The target was a signal transduction protein from Gammaproteobacteria, possibly a single domain of it.

Target sequence: MLVKEIMTRAVKTITPETRLQEVASLMCLHRFSGLPVVEGDDKLLGILAERDVLRYLFPSIEDVMGGMSSLDFDSMEGDYKKILEKKAADMMTPGAITVSPDMPILKAVSVMARHNFRRIPVAEGDKLVGMISLGDIHRAIFMKSFSGS

Starting minibinder sequence: QDLLSSGLLFARLFMMYIFQRMEEGDPEVFRALLRAFRNFLRDSRRDGGFSKEEMRELKEFAAELHDEDDDDDEAMERFMQEIMRAIDEVMEQ

In silico complex, binder last:
């Protein structure tokens, strides 16, 4: 079974110019754990992960524990609004670890396990063609077990 | 509707942040963040921040963070109960 047989083809993407408010809204409304950053004809530039956004927006544990029985919301809100105007390019890590559409799904799982990824972009060269998750692979293996050979 | 208001977005991101830090397993950090979240909700309500409908949407979002297939995770259950309680307390005022 190949990645292209089970991958999601209609992938929500962002551009380097997409503002963080839109990025964070997409992640909250649709529960995306990561968004591919593309330019031009779906050229994959990188991935912006949920944890990267959260780490950028919220204080370190030391700041929370270091005398804030409640967060200083006036200061945080002011900073937060300025940060939301920044762009995906300001936070993204260039490049992405990908799998190919012609890759066997068990090899794709091995790549995902090595990098601790639950979702991974599918690319042909530098062109994004899909996304695949461990859930997608699990469902596909389960369904094949019932359909027989 | 693709963009959340700044306040609603902050509240949702705050819940996701607490959830992430809870998975790192320090109970004192979790309690401190939960107190901060409860105070944030209370202060926002006092400032005319969230409507009752917006508070209900936050509660629904918190429920979506919990995967029922992970019911064996006692820390996750505790997180959900405390977040839901904080939201409910603000809605009752």
């Amino acid at each position: 079974m190949l990645v292209k047989e089970i991958m999601t083809r209609a992938v929500k993407t962002i551009t380097p110019e997409t503002r963080l408010q839109e990025v964070a809204s997409l992640m909250c409304l649709h529960r995306f754990s990561g968004l591919p950053v593309v330019e031009g004809d779906d050229k994959l530039l990188g991935i912006l992960a949920e944890r990267d956004v959260l780490r950028y927006l919220f204080p370190s544990i030391e700041d929370v524990m270091g005398g804030m029985s409640s967060l200083d919301f006036d200061s945080m809100e002011g900073d937060y609004k300025k940060i939301l105007e920044k762009k995906a390019a300001d936070m993204m890590t260039p490049g992405a670890i990908t799998v190919s559409p012609d890759m066997p799904i068990l090899k794709a799982v091995s790549v995902m396990a090595r990098h601790n990824f639950r979702r991974i972009p599918v690319a042909e060269g530098d062109k994004l063609v899909g996304m695949i998750s461990l859930g997608d692979i699990h469902r596909a293996i389960f369904m094949k077990s019932f359909s027989g050979s | 509707q693709d963009l959340l208001s700044s306040g609603l977005l902050f509240a949702r991101l705050f819940m996701m942040y607490i959830f992430q830090r809870m998975e790192e397993g320090d109970p004192e950090v979790f309690r401190a963040l939960l107190r901060a979240f409860r105070n944030f909700l209370r202060d926002s309500r006092r400032d005319g921040g969230f409507s009752k409908e917006e508070m209900r949407e936050l509660k629904e979002f918190a429920a979506e963070l919990h995967d029922e297939d992970d019911d064996d995770d006692e820390a996750m259950e505790r997180f959900m109960q405390e977040i839901m309680r904080a939201i409910d307390e603000v809605m009752e005022q």

All structures and binding outcomes here were computed, with no affinity measurement behind them.

The first variant was L3F/L4D/L65F. Binder Leu3 had rested on the target's Gln21 and Glu22, Leu4 on its Leu29 with backbone hydrogen bonds to Gln21 and Ser25, and Leu65 had grazed its Arg31. Predicted affinity was essentially unchanged, so the starting design remained the incumbent. Phe3 and Asp4 made no lasting contact, while Phe65 met the target's Phe32, perhaps offsetting the loss.

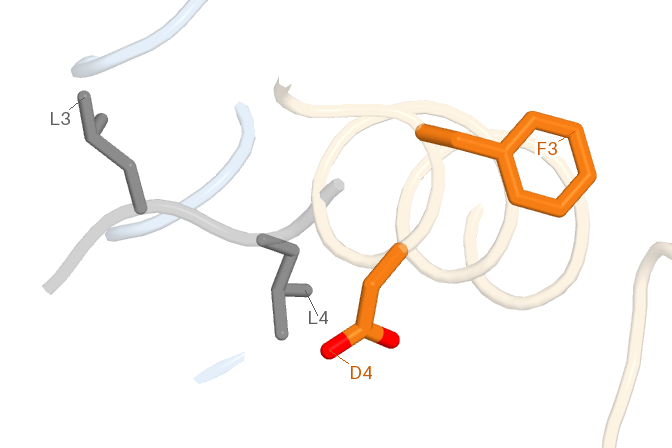
L3F/L4D, with the old binder overlaid on the new pose, old side chains gray and new ones orange; target residues, blue elsewhere, are too distant to be drawn. The close-ups each come from a single predicted structure, whose polar contacts are dashed; the text goes by what most predictions agree on, which may be fewer bonds.

Next came L13H/L33F. Binder Leu13 had sat among the target's Ala24, Cys28, Leu54, Phe58 and Tyr80, and Leu33 against its Val64. Predicted affinity was lower, and no reliable binding arrangement emerged. A polar histidine probably suited that hydrophobic patch poorly, although the larger Phe33 may have contributed.

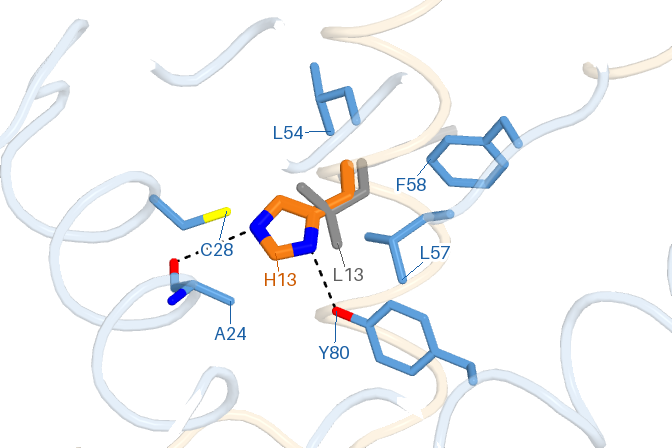
L13H amid target Ala24, Cys28, Leu54, Leu57, Phe58 and Tyr80.

In R21M/G49E, binder Arg21 had lain against the target's Ile61, while loop residue Gly49 had no regular partner. The pair was predicted to stabilize the complex and became the incumbent. Met21 reached both Ile61 and Val64 of the target, and Glu49 formed a salt bridge with its Lys81. An uncharged side chain on a greasy surface and a new charge pair were both plausible gains, but their shares could not be separated.

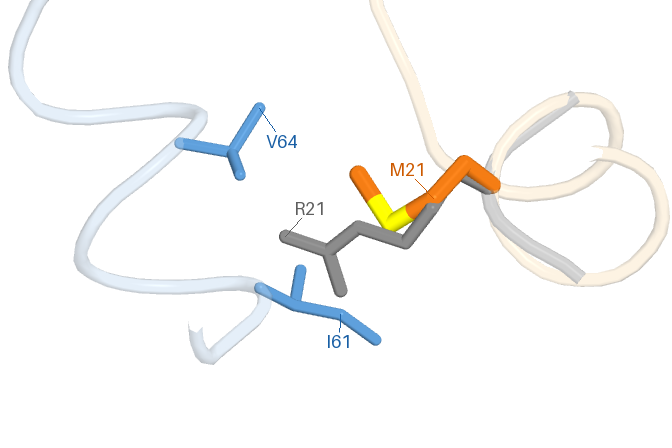
R21M beside target Ile61 and Val64, with the old binder overlaid on the new pose.

F14Y/Y17N altered two aromatics in the binder's first helix. Phe14 had contacted the target's Phe58 and Met76, and Tyr17 had leaned on Phe58 while hydrogen bonding to the backbone of target Pro59. These replacements were predicted to destabilize the complex, and the model could not place the binder with confidence. Burying a new hydroxyl, removing a ring, or both may have weakened the packing around Phe58.

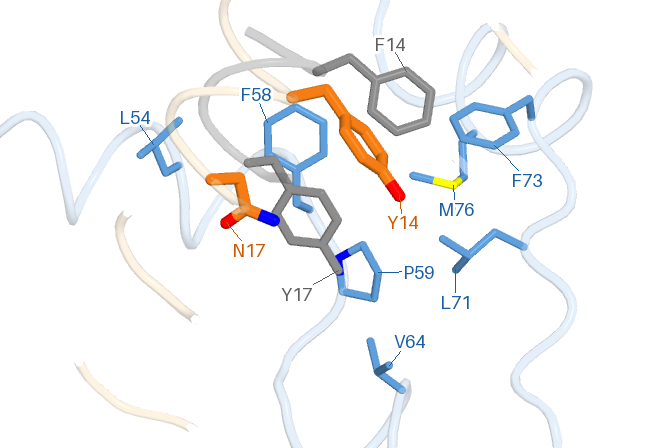
F14Y/Y17N near target Phe58, Pro59, Phe73 and Met76.

With R12M/A32F, the residues replaced were binder Arg12, which touched the target's Cys28, and Ala32, which scarcely reached its Met68. Predicted affinity rose, and this variant took over as incumbent. Met12 kept the Cys28 contact and Phe32 settled on target Leu71, although the Glu49 salt bridge disappeared. Greater hydrophobic coverage was a likely reason, from either replacement or both.

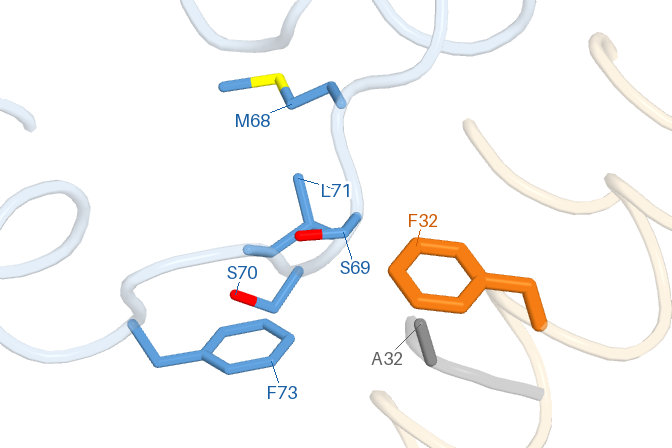
A32F beside target Met68, Ser69, Ser70, Leu71 and Phe73.

S6P/G7P lay at the start of the binder's first helix, where Ser6 had made a backbone hydrogen bond to the target's Tyr80 and Gly7 had no persistent contact. The prediction was a more stable complex, and both prolines were carried forward. Pro6 retained the bond and added packing on target Leu84, while Pro7 found no steady partner. Proline is often tolerated in a helix's first turn, so stiffening this segment may have helped too.

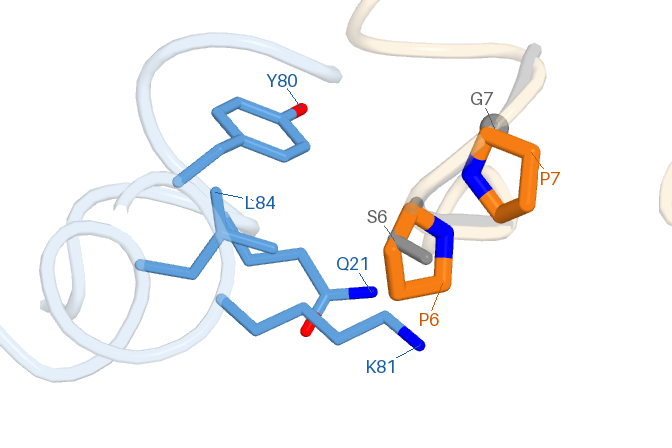
S6P/G7P near target Gln21, Tyr80, Lys81 and Leu84.

In L13D/L33F, binder Leu13 had been surrounded by the target's Ala24, Cys28, Leu54, Leu57 and Phe58, and Leu33 now rested on its Phe73. Predicted affinity fell sharply, with no trustworthy pose. Burying a carboxylate among nonpolar residues is costly. Since the earlier histidine variant also carried L33F, its larger loss here pointed to aspartate, though Phe33's own effect remained unknown.

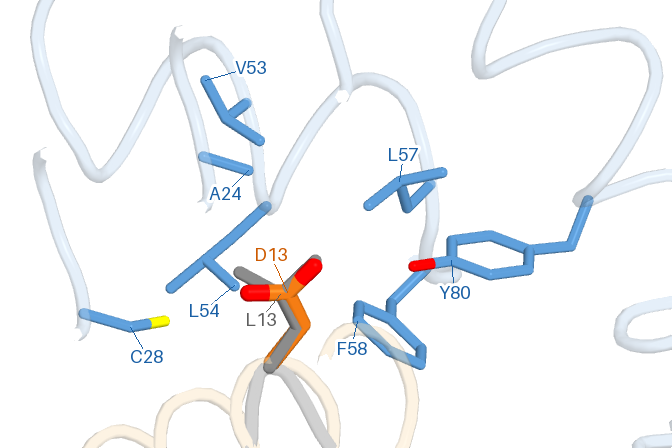
L13D among target Ala24, Cys28, Leu54, Leu57 and Phe58, with the variant overlaid on the earlier design's pose.

D2N/S44L involved two peripheral binder residues: Asp2 had brushed the target's Ser25 and Leu29, and Ser44 its Glu77. Predicted affinity stayed about level, and the incumbent stood. Asn2 remained marginal, Leu44 packed against target Tyr80, and the Glu49 salt bridge returned. Binder Phe10 lost its backbone hydrogen bond to Tyr80, which may have balanced those gains.

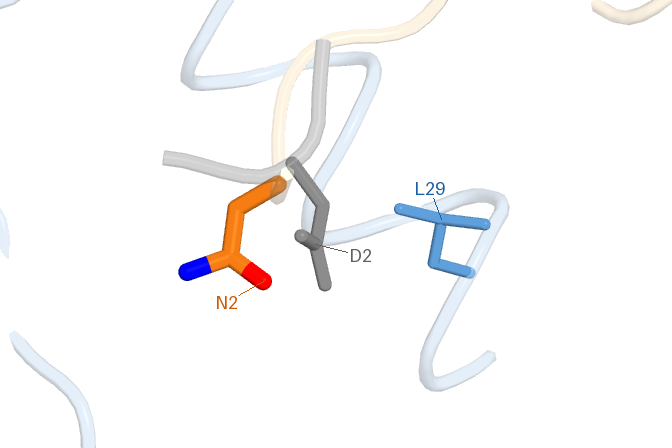
D2N next to target Leu29.

For E24A/D43N, binder Glu24 had only skimmed the target's Ile61, and Asp43 had sat near the like charge of its Asp74. The complex was predicted to be about as stable as before, so neither replacement was kept. Ala24 packed on Ile61, and the neutral Asn43 just reached Asp74. Relieving a repulsion at this edge apparently counted for little.

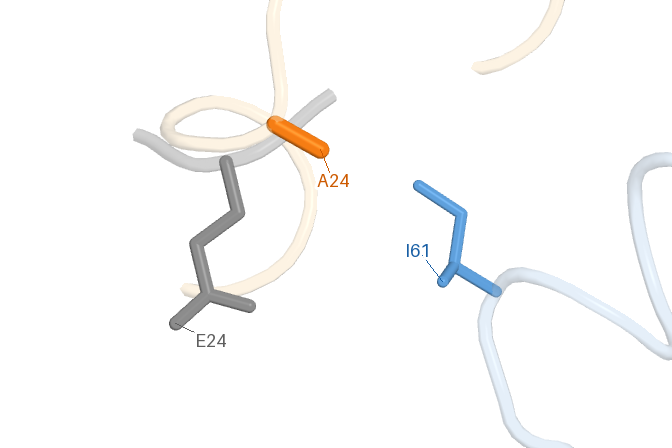
E24A next to target Ile61.

Y17D/E24L followed. Binder Tyr17 had covered the target's Phe58 and Pro59 and bonded to the Pro59 backbone, while Glu24 lay at the fringe of target Ile61. Predicted affinity hardly moved, and the incumbent stayed. Asp17 kept only the Phe58 contact, and Leu24 packed on Ile61. Either the leucine compensated, or the tyrosine mattered less than its contacts suggested, which would shift suspicion in F14Y/Y17N toward position 14.

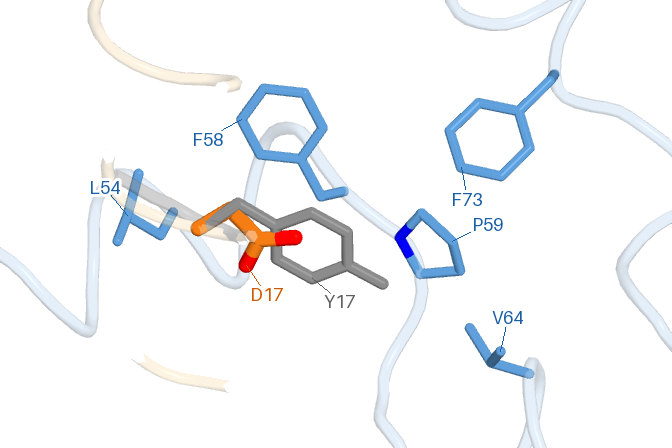
Y17D near target Leu54, Phe58, Pro59, Val64 and Phe73.

L9I/E68D made two conservative replacements. Binder Leu9 had touched the target's Gln21 and Ala24, and Glu68 had formed a salt bridge with its Arg31. No real change in affinity was predicted, and the variant was set aside. Ile9 traded Ala24 for target Leu84, and the shorter Asp68 barely reached Arg31. That salt bridge was perhaps dispensable, or new packing elsewhere made up for it.

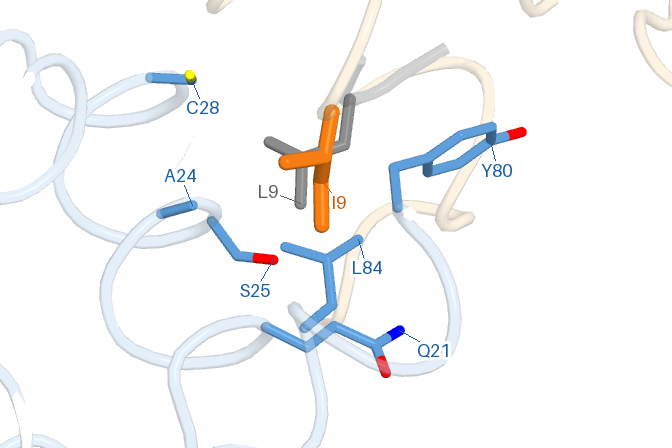
L9I among target Gln21, Ala24, Ser25, Cys28, Tyr80 and Leu84.

D43N/S44L/D73S joined two earlier replacements to a new one. Binder Asp43 had been close to the target's Asp74, Ser44 had grazed its Glu77, and loop residue Asp73 had no stable contact. Predicted affinity was higher, making this the incumbent. Asn43 hydrogen bonded to Glu77, Leu44 packed on target Tyr80, and binder Pro7 and Glu49 also engaged that tyrosine. Ser73 stayed out of contact. Neither D43N nor S44L had brought a gain in its earlier pairing, so they may have cooperated, or D73S may have acted indirectly.

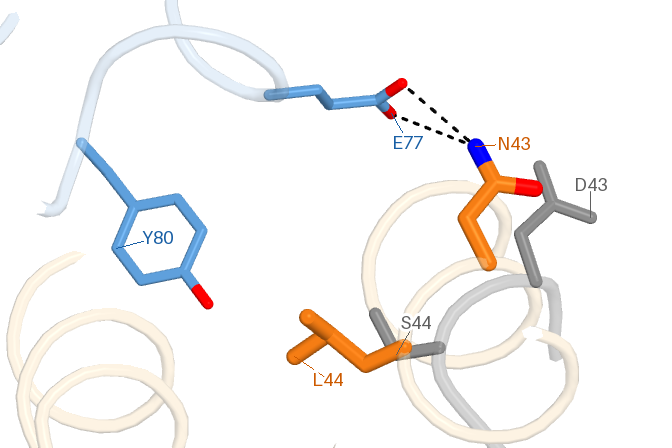
D43N/S44L beside target Glu77 and Tyr80.

F32I/F40L shrank two side chains on the binder's second helix. Phe32 had spanned the target's Val64, Ser70 and Phe73, and Phe40 had lain on its Glu77. Predicted stability was much the same, leaving the incumbent in place. Ile32 kept only Val64, while Leu40 held on to Glu77 and added a backbone hydrogen bond to it. Smaller hydrophobic residues seemed sufficient here.

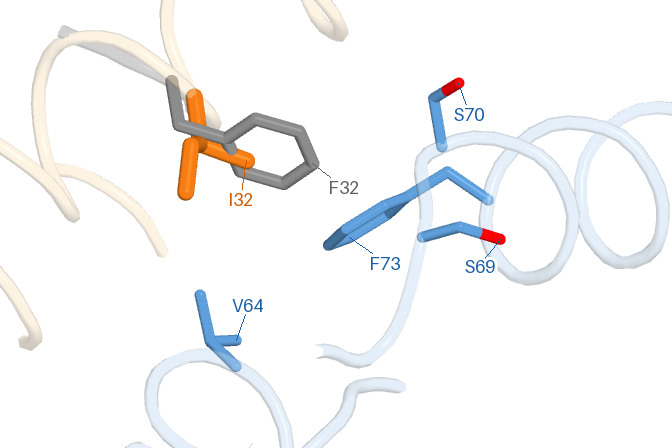
F32I near target Val64, Ser69, Ser70 and Phe73.

In P6D/L33Y, binder Pro6 had packed against the target's Tyr80 and Leu84, and Leu33 against its Phe73. This variant was predicted to destabilize the complex severely, and the binder shifted position. Asp6 lost contact, and Tyr33 moved onto target Val64 and Leu71, hydrogen bonding to the Pro59 backbone. Binder Leu4 also lost its backbone bonds. A charge beside nonpolar residues, or a bulky ring forcing a different fit, could have been responsible.

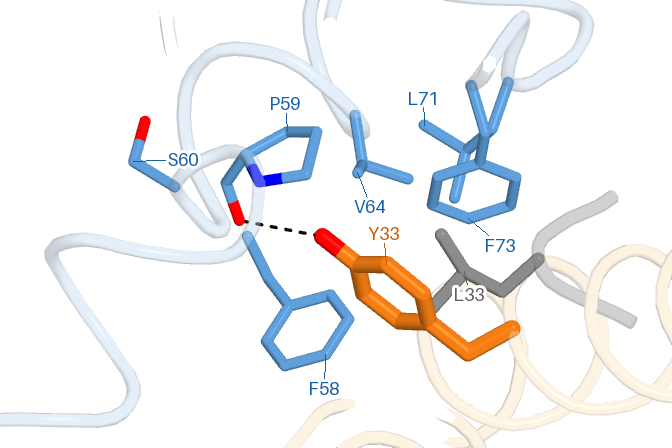
L33Y near target Phe58, Pro59, Val64, Leu71 and Phe73.

F10P/M16F changed binder Phe10, which had touched the target's Phe58, Met76 and Tyr80, and Met16, which had rested on its Glu50 and Leu54. Predicted affinity was far lower. Pro10 retained only Tyr80, whereas Phe16 kept both partners and added target Cys28. The proline was the likelier cause, since it removed a well-packed ring and lay deep enough in the helix to interrupt its hydrogen bonding, but it was not tested alone.

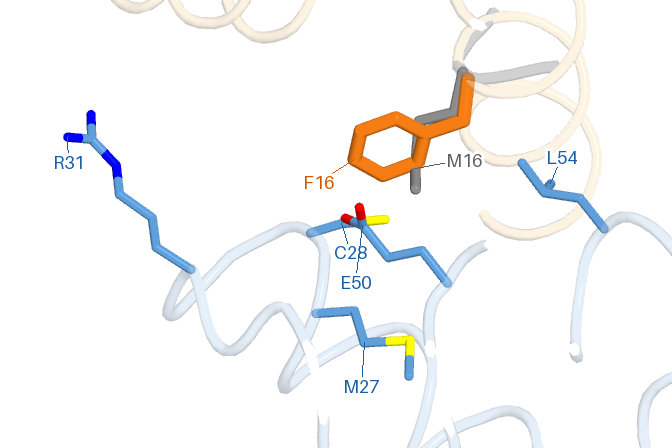
M16F near target Met27, Cys28, Arg31, Glu50 and Leu54.

L13M/Y17M put methionine at two binder positions. Leu13 had nestled against the target's Ala24, Leu54, Leu57 and Phe58, and Tyr17 against its Phe58, Pro59 and Phe73, with the backbone bond to Pro59. The computed affinity dropped. Met13 added target Cys28 and Val53, Met17 kept only Phe58, and binder Pro7, Leu44 and Glu49 lost touch with target Tyr80. Because losing Tyr17 had been tolerated once, the longer Met13 may have disturbed the fit despite touching more residues, though Met17 could have shared the blame.

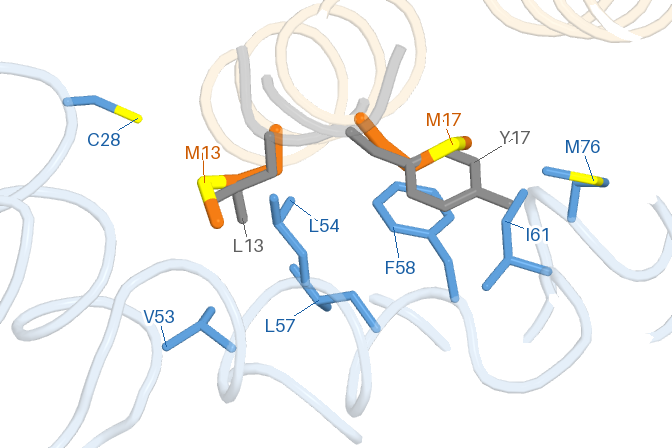
L13M/Y17M among target Cys28, Val53, Leu54, Leu57, Phe58, Ile61 and Met76.

The best design overall was therefore the incumbent established by D43N/S44L/D73S, which also carried R21M/G49E, R12M/A32F and S6P/G7P. Its predicted affinity was far higher than that of the starting design, and its interface was modelled with confidence.

Final sequence: QDLLSPPLLFAMLFMMYIFQMMEEGDPEVFRFLLRAFRNFLRNLRRDGEFSKEEMRELKEFAAELHDEDDDDSEAMERFMQEIMRAIDEVMEQ

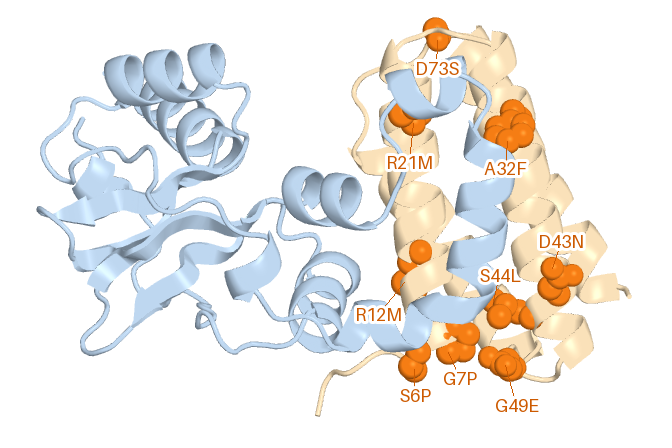
The whole final complex, with the target pale blue, the binder pale orange and side chains that differ from the start as orange spheres.

For this target, the predictions favored a hydrophobic face on the binder's first helix. Leu13 filled the patch formed by the target's Ala24, Leu54, Leu57 and Phe58, with Phe10, Phe14 and Tyr17 gathered around Phe58, although the tyrosine appeared replaceable in one setting. Uncharged, greasy side chains were favored around that core: binder Met12 on target Cys28, Met21 on Ile61, Leu33 on Phe73, and phenylalanine or isoleucine at position 32 on Val64.

Around the target's Tyr80, the predictions favored binder prolines at 6 and 7 and leucine at 44, with the neutral Asn43 facing target Glu77 and the acidic Glu49 facing Lys81. Binder positions 2 to 4, 9, 24, 40 and 68 looked more forgiving.

The predictions argued against polar or charged residues at binder position 13 and proline at 10, and for caution with methionine at 13, tyrosine at 14, aspartate at 6 and aromatic rings at 33. All of these were tested alongside other replacements, so each preference remained an inference.